A binder to a patch of mixed chemistry has to solve two problems at once. Nonpolar side chains need to be covered closely, while any polar group cut off from water needs a new hydrogen-bond partner. The site on this bacterial DUF3459 domain-containing protein presented such a mixture, spread over helix, strand and loop. The binder was a 121-residue nanobody, numbered here sequentially along its chain.

Target sequence: MYRLHQELIGLRRRHRWLHRARTEAVHVANEQLVYRSAGDGGRLLVALNLADAPARVPAPGAGELLAGAATVGGGSAQLPPHGWAVLAG

Starting nanobody: QVQLVESGGGSVQAGGSLRLSCAASGVTGEIIGMGWFRQAPGKQREFVAAIMVPYGIKYYADSVKGRFTITRDNAKNTMYLQMDSLKPEDTAVYYCNALIRDEYGEFSLYWGQGTQVTVSS

Predicted starting complex, target first:
């Protein structure tokens, strides 16, 4: 009993990422999703375009394209059809 | 622990071919996307090719379109980049990457260590 209590306290501390959830939705639409995730290495924007057509999505504070394919500028990102991108920021 | 390992780099004459591999291990979540970037000395890293894994949809930089082909073996979690009609301008370190979604919906980005491709004129 005492050990289990201590383990649950430790689990809550280890699962502070759920309490500290640094993932926030930036844009949620029927066919596009943008959210920001934070971690030890810095913040990331993850953008998904599920549509059969190119889409421009909000990407506030986005910098360098880290992975996937996108054109970034002016606080937005242009994604190809069924595209994905990870941006610094 | 997710790890990405590139292989298949080397030296080749202009007009030749190489095939790069990127093997993903330790994956417990869903691979959403995989791709290739390259970096030549003194230049910024540039996009080469990517795949949206659940749909099998592929994208290429204009500079490689028609010459490079990205494919994936789902059973092995391995992505390939077939590079044909190679040019000296393709000389770079090639990096693979993968966007993985865990069971809680959190995305993480992983990178390989890179593999050198050198194309001689």
């Amino acid at each position: 009993m005492y050990r289990l209590h201590q383990e649950l306290i430790g689990l809550r501390r280890r699962h502070r990422w759920l309490h500290r959830a640094r993932t926030e939705a930036v844009h949620v639409a029927n066919e596009q999703l943008v959210y920001r995730s934070a971690g030890d290495g810095g913040r990331l924007l993850v953008a998904l375009n599920l549509a059969d057509a190119p889409a421009r999505v909000p990407a506030p504070g986005a910098g360098e394209l880290l992975a996937g394919a996108a054109t970034v500028g002016g606080g937005s990102a242009q994604l190809p059809p069924h595209g994905w991108a990870v941006l610094a920021g | 622990q997710v790890q990405l390992v590139e292989s298949g780099g080397g030296s080749v004459q202009a007009g030749g071919s190489l095939r790069l591999s990127c093997a993903a291990s330790g994956v417990t979540g869903e691979i959403i996307g995989m791709g290739w970037f390259r970096q030549a000395p003194g230049k910024q890293r540039e996009f080469v090719a990517a795949i949206m894994v659940p749909y099998g949809i592929k994208y290429y930089a204009d500079s490689v379109k028609g010459r490079f082909t990205i494919t994936r073996d789902n059973a092995k979690n391995t992505m390939y980049l077939q590079m044909d009609s190679l040019k000296p301008e393709d000389t770079a370190v090639y990096y693979c990457n993968a966007l993985i979604r865990d069971e809680y919906g959190e995305f993480s980005l992983y990178w390989g260590q890179g593999t050198q491709v050198t194309v001689s004129s």

All structures and effects on binding described here are computational estimates, and none has been checked by experiment. Each variant was made from the current lead and compared with it. The first lead was the starting nanobody, which had no reliable modelled placement on the target.

The first variant changed Leu99 to Ile and Glu106 to Lys in the nanobody's CDR3, and its predicted affinity was lower. One substitution moved a side-chain branch closer to the backbone and the other reversed a charge. Neither complex was modelled with confidence, so contacts could not explain the loss.

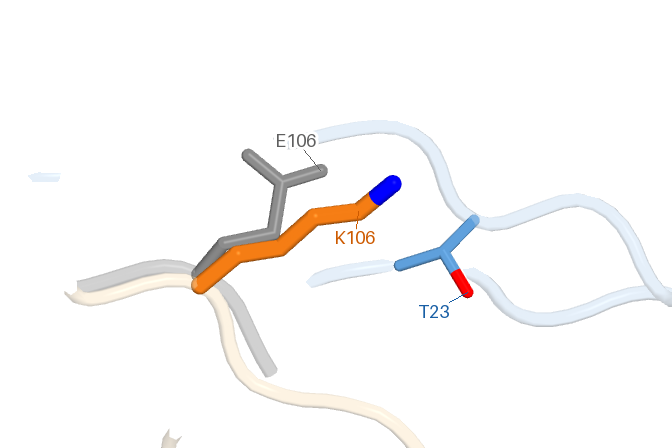
Glu106 to Lys near target Thr23, with the old binder overlaid on the new pose; in the close-ups, old side chains are gray, new ones orange and target residues blue. The close-ups each come from a single predicted structure, whose polar contacts are dashed; a bond that most other predictions lack is treated as absent in the text.

Phe107 to Leu, also in CDR3, ranked lower. Leucine kept the position nonpolar but gave up the broad, flat ring. That surface may have mattered, although the binding mode remained too uncertain to tell.

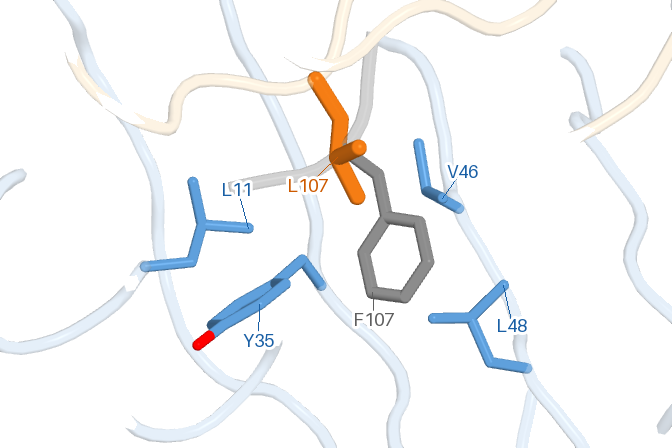
Phe107 to Leu, with target Leu11, Tyr35, Val46 and Leu48.

In CDR2, Tyr59 to Phe was predicted to be damaging. Only the hydroxyl was removed, which suggested a role for that group, but the unsettled model identified no partner for it.

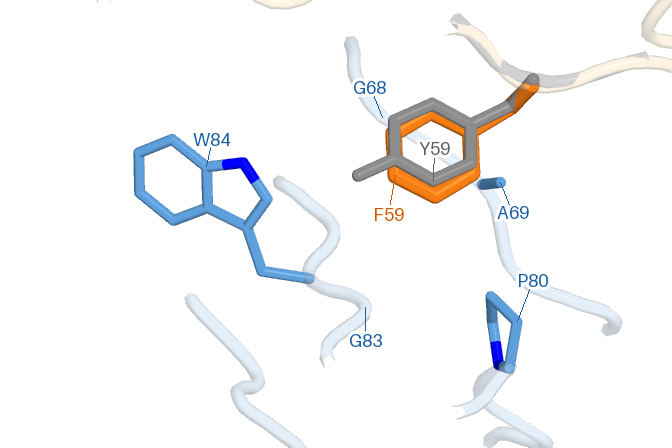
Tyr59 to Phe, with target Gly68, Ala69, Pro80, Gly83 and Trp84.

Combining Leu99 to Tyr with Leu109 to Gly lowered the predicted affinity. This put a bulky ring at one CDR3 position and stripped the side chain from another. With no dependable pose, neither could be singled out.

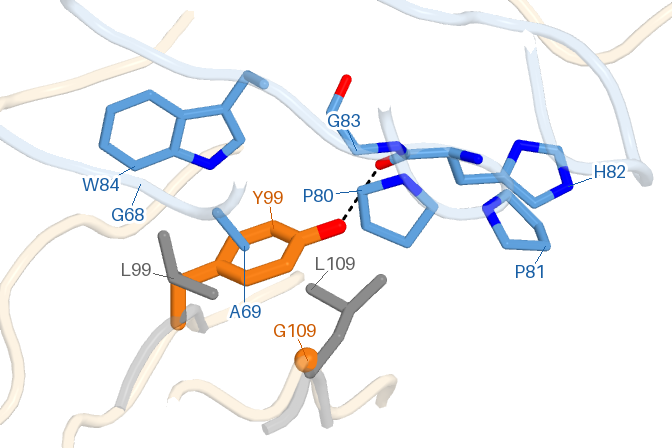
Leu99 to Tyr and Leu109 to Gly, with target Gly68, Ala69, Pro80 to Gly83, and Trp84.

Asn97 to Trp together with Glu106 to Leu ranked below the current lead. Both replaced polar CDR3 side chains with hydrophobic ones, yet the added nonpolar surface did not give the nanobody a definite place to sit.

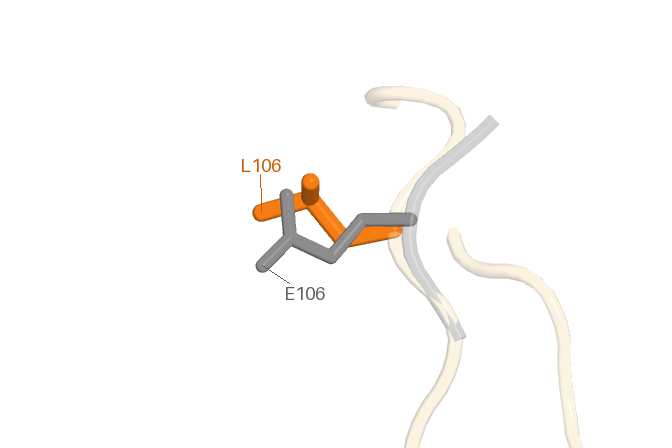
Glu106 to Leu, with no target residue close enough to be drawn.

Asn97 to Leu, made alone, also ranked lower. Leucine is about the size of asparagine, so the amide at the base of CDR3 may have been useful, though no trustworthy contacts were available to show how.

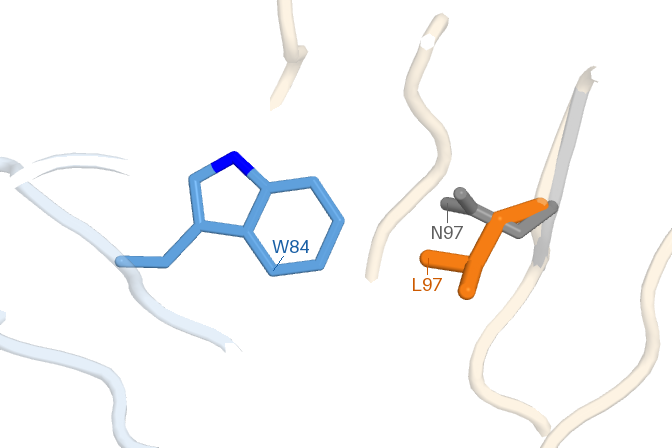
Asn97 to Leu, with target Trp84.

Tyr55 to Ser in CDR2 and Tyr104 to Lys in CDR3 were predicted to be damaging as a pair. The variant lost both rings and gained a positive charge, and its placement was again unresolved.

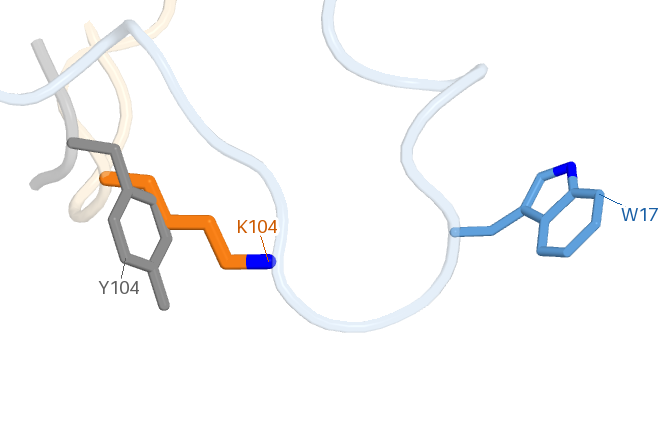
Tyr104 to Lys, with target Trp17.

Tyr104 to Ser was predicted to be tolerated, ranking about level with the current lead without replacing it. The ring seemed dispensable in this still poorly placed design. The preceding loss may therefore have come from the lysine or from position 55.

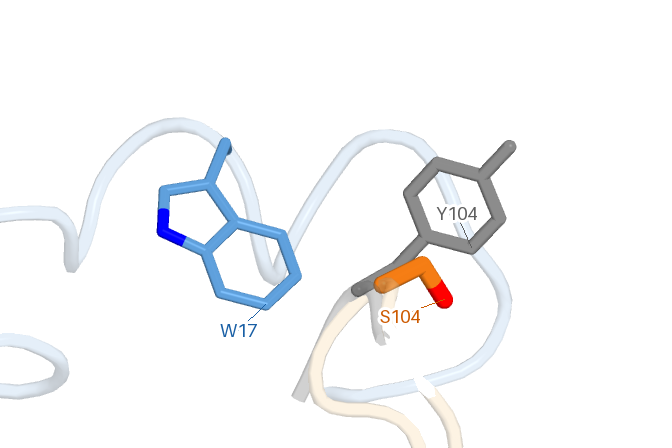
Tyr104 to Ser, with target Trp17.

Predicted affinity fell with Leu99 to Val plus Leu109 to Asn. One CDR3 leucine became smaller and the other polar, reducing the nonpolar surface on offer, but the model could not say where that cost arose.

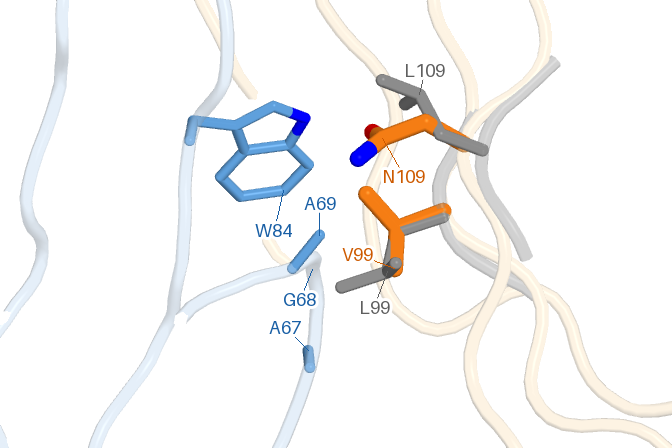
Leu99 to Val and Leu109 to Asn, with target Ala67, Gly68, Ala69 and Trp84.

Ile32 to Lys in CDR1, paired with Leu99 to Val, ranked lower as well and left the pose undetermined. Every variant that replaced Leu99 had lost ground, but each carried another substitution, so the case for leucine was only circumstantial.

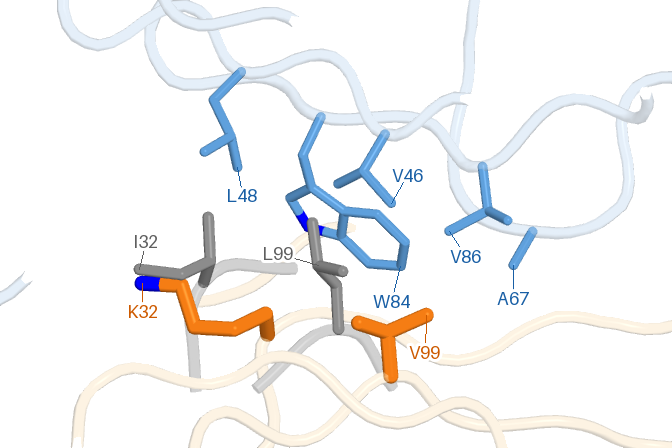
Ile32 to Lys and Leu99 to Val, with target Val46, Leu48, Ala67, Trp84 and Val86.

Arg101 to Leu in CDR3 ranked higher and became the current lead. Where the arginine version had no reliable pose, this complex was well enough defined to show Leu101 resting against Leu8 and Leu11 on a target helix. A charged guanidinium is costly to bury among leucines, whereas another leucine can shield them from water. That match probably explained the gain.

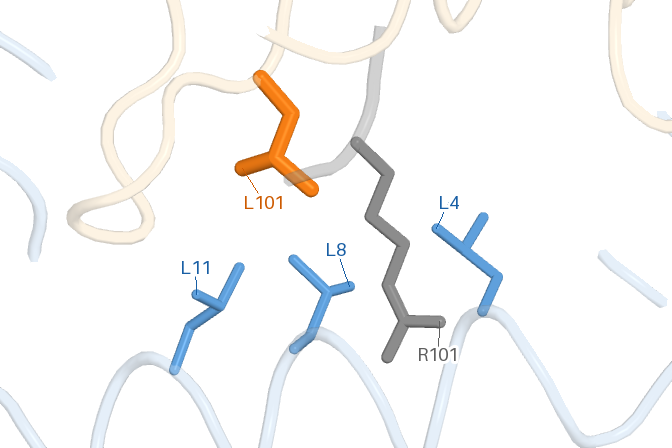
Arg101 to Leu, with target Leu4, Leu8 and Leu11.

With Met34 to Glu in CDR1 and Lys58 to Pro in CDR2, predicted affinity was much higher, and both were carried forward. Position 34 only grazed target Trp84 before and after, and neither residue at 58 made lasting contact with the target. The changes appeared elsewhere. The nanobody's framework Arg45 gained hydrogen bonds to the backbone of target Leu65 and Leu66, and its Met52 moved from target His82 to Leu50. Its Tyr59 lost hydrogen bonds to the backbone of target Pro81 and His82.

Proline restricts the backbone, so a change in the shape of CDR2 was plausible. Still, the contacts did not account for so large a gain, and neither substitution was tested alone.

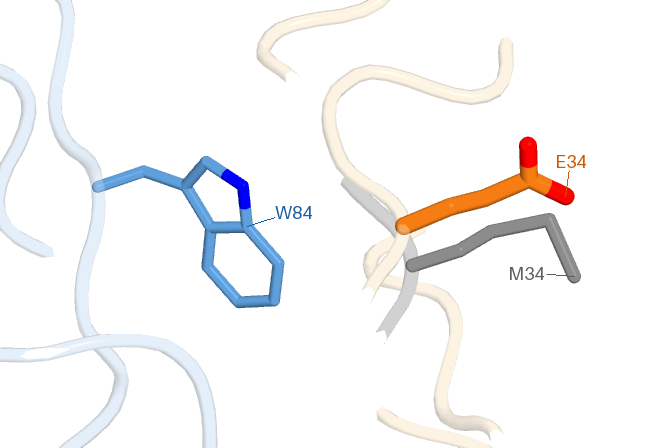
Met34 to Glu, with target Trp84.

Met52 to Asn in CDR2 was predicted to be advantageous and was kept. Methionine had lain against target Leu48, Leu50 and Trp84, and asparagine exchanged that packing for a hydrogen bond to the backbone of target His82. The nanobody's Tyr59 recovered its bonds to the Pro81 and His82 backbone, and its Ala50 settled against target Gly68. Meanwhile, the Arg45 bonds disappeared, as did contact between nanobody Tyr55 and target Leu50.

The short amide apparently let CDR2 fit the target loop's exposed backbone, and this seemed to be worth more than the hydrophobic contact surrendered.

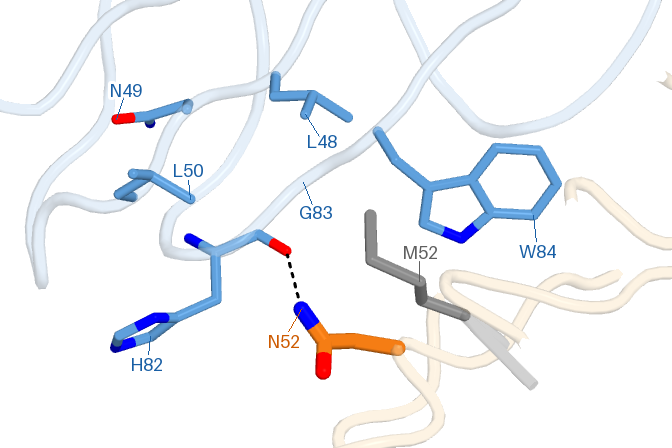
Met52 to Asn, with target Leu48, Asn49, Leu50, His82, Gly83 and Trp84.

Thr28 to Arg in CDR1 with Leu109 to Ile in CDR3 ranked lower. Position 28 had no persistent target contact in either form, and Ile109 touched target Ala67 and Val86 just as leucine had. The pose shifted, however. Isoleucine's different branching might have reseated the loop, but an effect of the arginine could not be excluded.

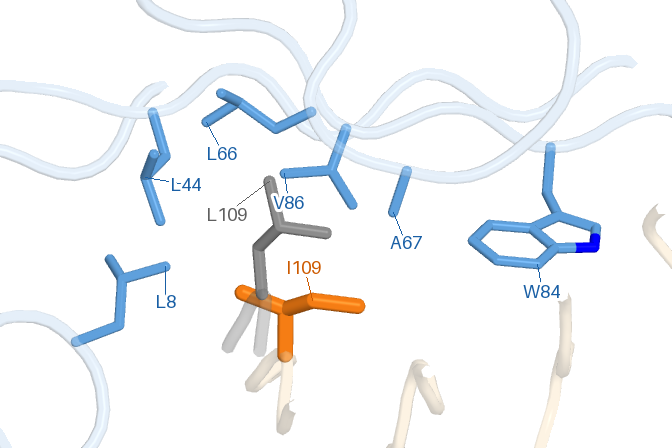
Leu109 to Ile, with target Leu8, Leu44, Leu66, Ala67, Trp84 and Val86.

For Ile57 to Ser in CDR2, predicted affinity was lower. Isoleucine had leaned on target His82, and serine kept contact with it while adding a hydrogen bond. Nanobody Asn52 and Tyr59 gained packing against target His82 and Pro81, respectively, but Ala50 came off target Gly68 and Tyr59 off Ala69. A likely reading is that the new bond, competing with water, could not repay the loss of isoleucine's bulk and the contacts along the neighboring loop.

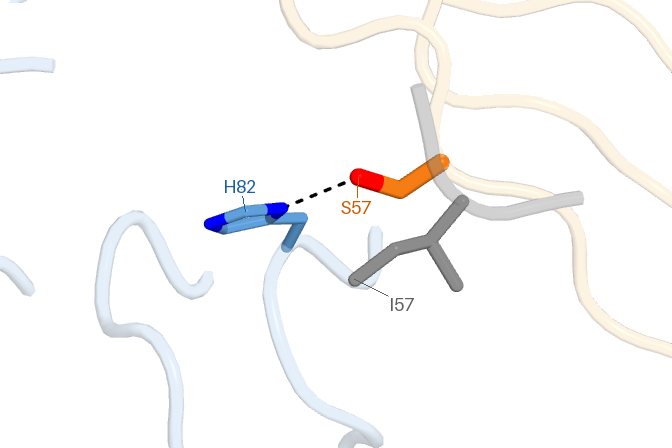
Ile57 to Ser, with target His82.

Glu30 to Ser in CDR1 and Pro54 to Ala in CDR2 together ranked higher, giving a new current lead. Neither position held a steady contact with the target before or after. The interface did gain a hydrogen bond between the backbone of nanobody Phe107 and target Ser37. Removing a charge or freeing the CDR2 backbone could have helped indirectly, but their contributions could not be separated.

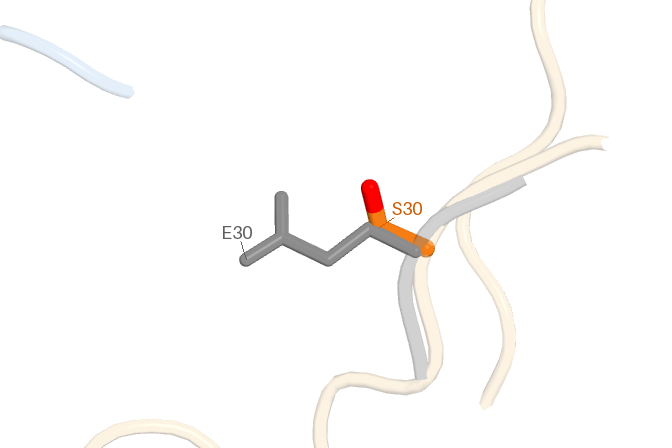
Glu30 to Ser, with no target residue near enough to appear.

Glu106 to Asp in CDR3 left the predicted affinity about unchanged, and glutamate was retained. It had packed against target Ala21 and Arg22 and hydrogen-bonded to both the backbone and side chain of Thr23. The shorter aspartate lost the packing but preserved the bonds, suggesting that the carboxylate mattered more than the chain carrying it.

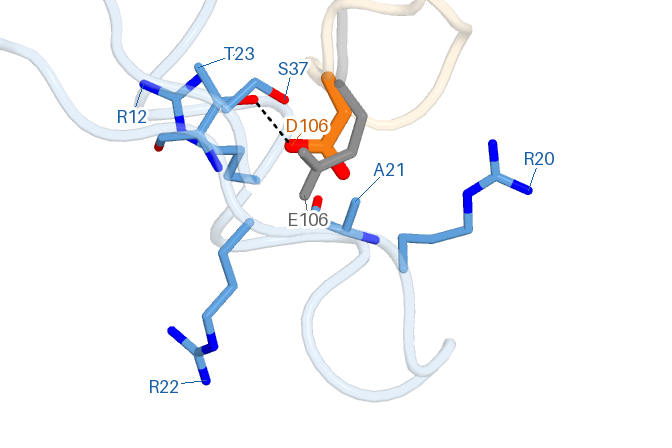
Glu106 to Asp, with target Arg12, Arg20, Ala21, Arg22, Thr23 and Ser37.

The best design overall carried Glu30 to Ser, Met34 to Glu, Met52 to Asn, Pro54 to Ala, Lys58 to Pro and Arg101 to Leu. It ranked far higher than the starting nanobody, and its interface was predicted with confidence.

Final nanobody: QVQLVESGGGSVQAGGSLRLSCAASGVTGSIIGEGWFRQAPGKQREFVAAINVAYGIPYYADSVKGRFTITRDNAKNTMYLQMDSLKPEDTAVYYCNALILDEYGEFSLYWGQGTQVTVSS

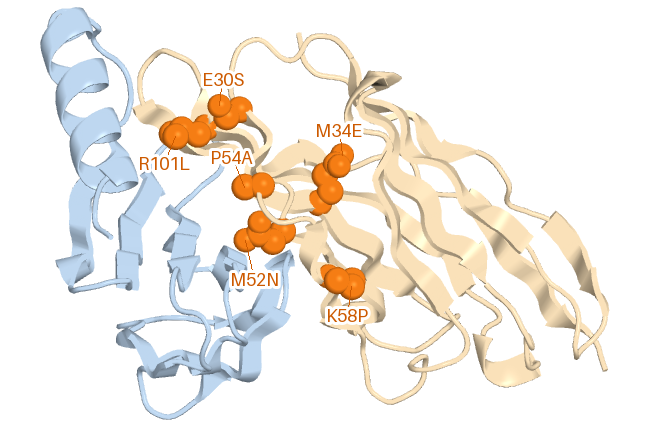
The final complex, with the target pale blue, the nanobody pale orange and side chains that differ from the start shown as orange spheres.

For this target, the predictions favored nonpolar CDR3 side chains over the helix and strands. Nanobody Leu101 met target Leu8, Phe107 covered Leu8, Tyr35 and Val46, Leu99 lay on Val46, Trp84 and Val86, and Leu109 on Ala67 and Val86. Framework Phe37, Phe47 and Trp111 extended this cover across target Leu65 to Ala69, although they were never varied.

At the edges, the models favored well-placed hydrogen-bonding groups. These were a short amide at nanobody position 52 for the target His82 backbone, a tyrosine at 59 for the backbone of Pro81 to Gly83, and either acidic residue at 106 for Thr23. The nanobody's own backbone bonded to target Trp84 through Ile51 and to Ser37 through Phe107, while Tyr55 and Ile57 packed against target His82.

The predictions argued against arginine at nanobody position 101, methionine at 52 and serine at 57. From the early, uncertain poses, they also discouraged removing the ring at 107 or the hydroxyl at 59, or putting leucine at 97. They favored keeping Glu34 with Pro58 and Ser30 with Ala54, pairs that improved predicted binding while making little or no contact with the target.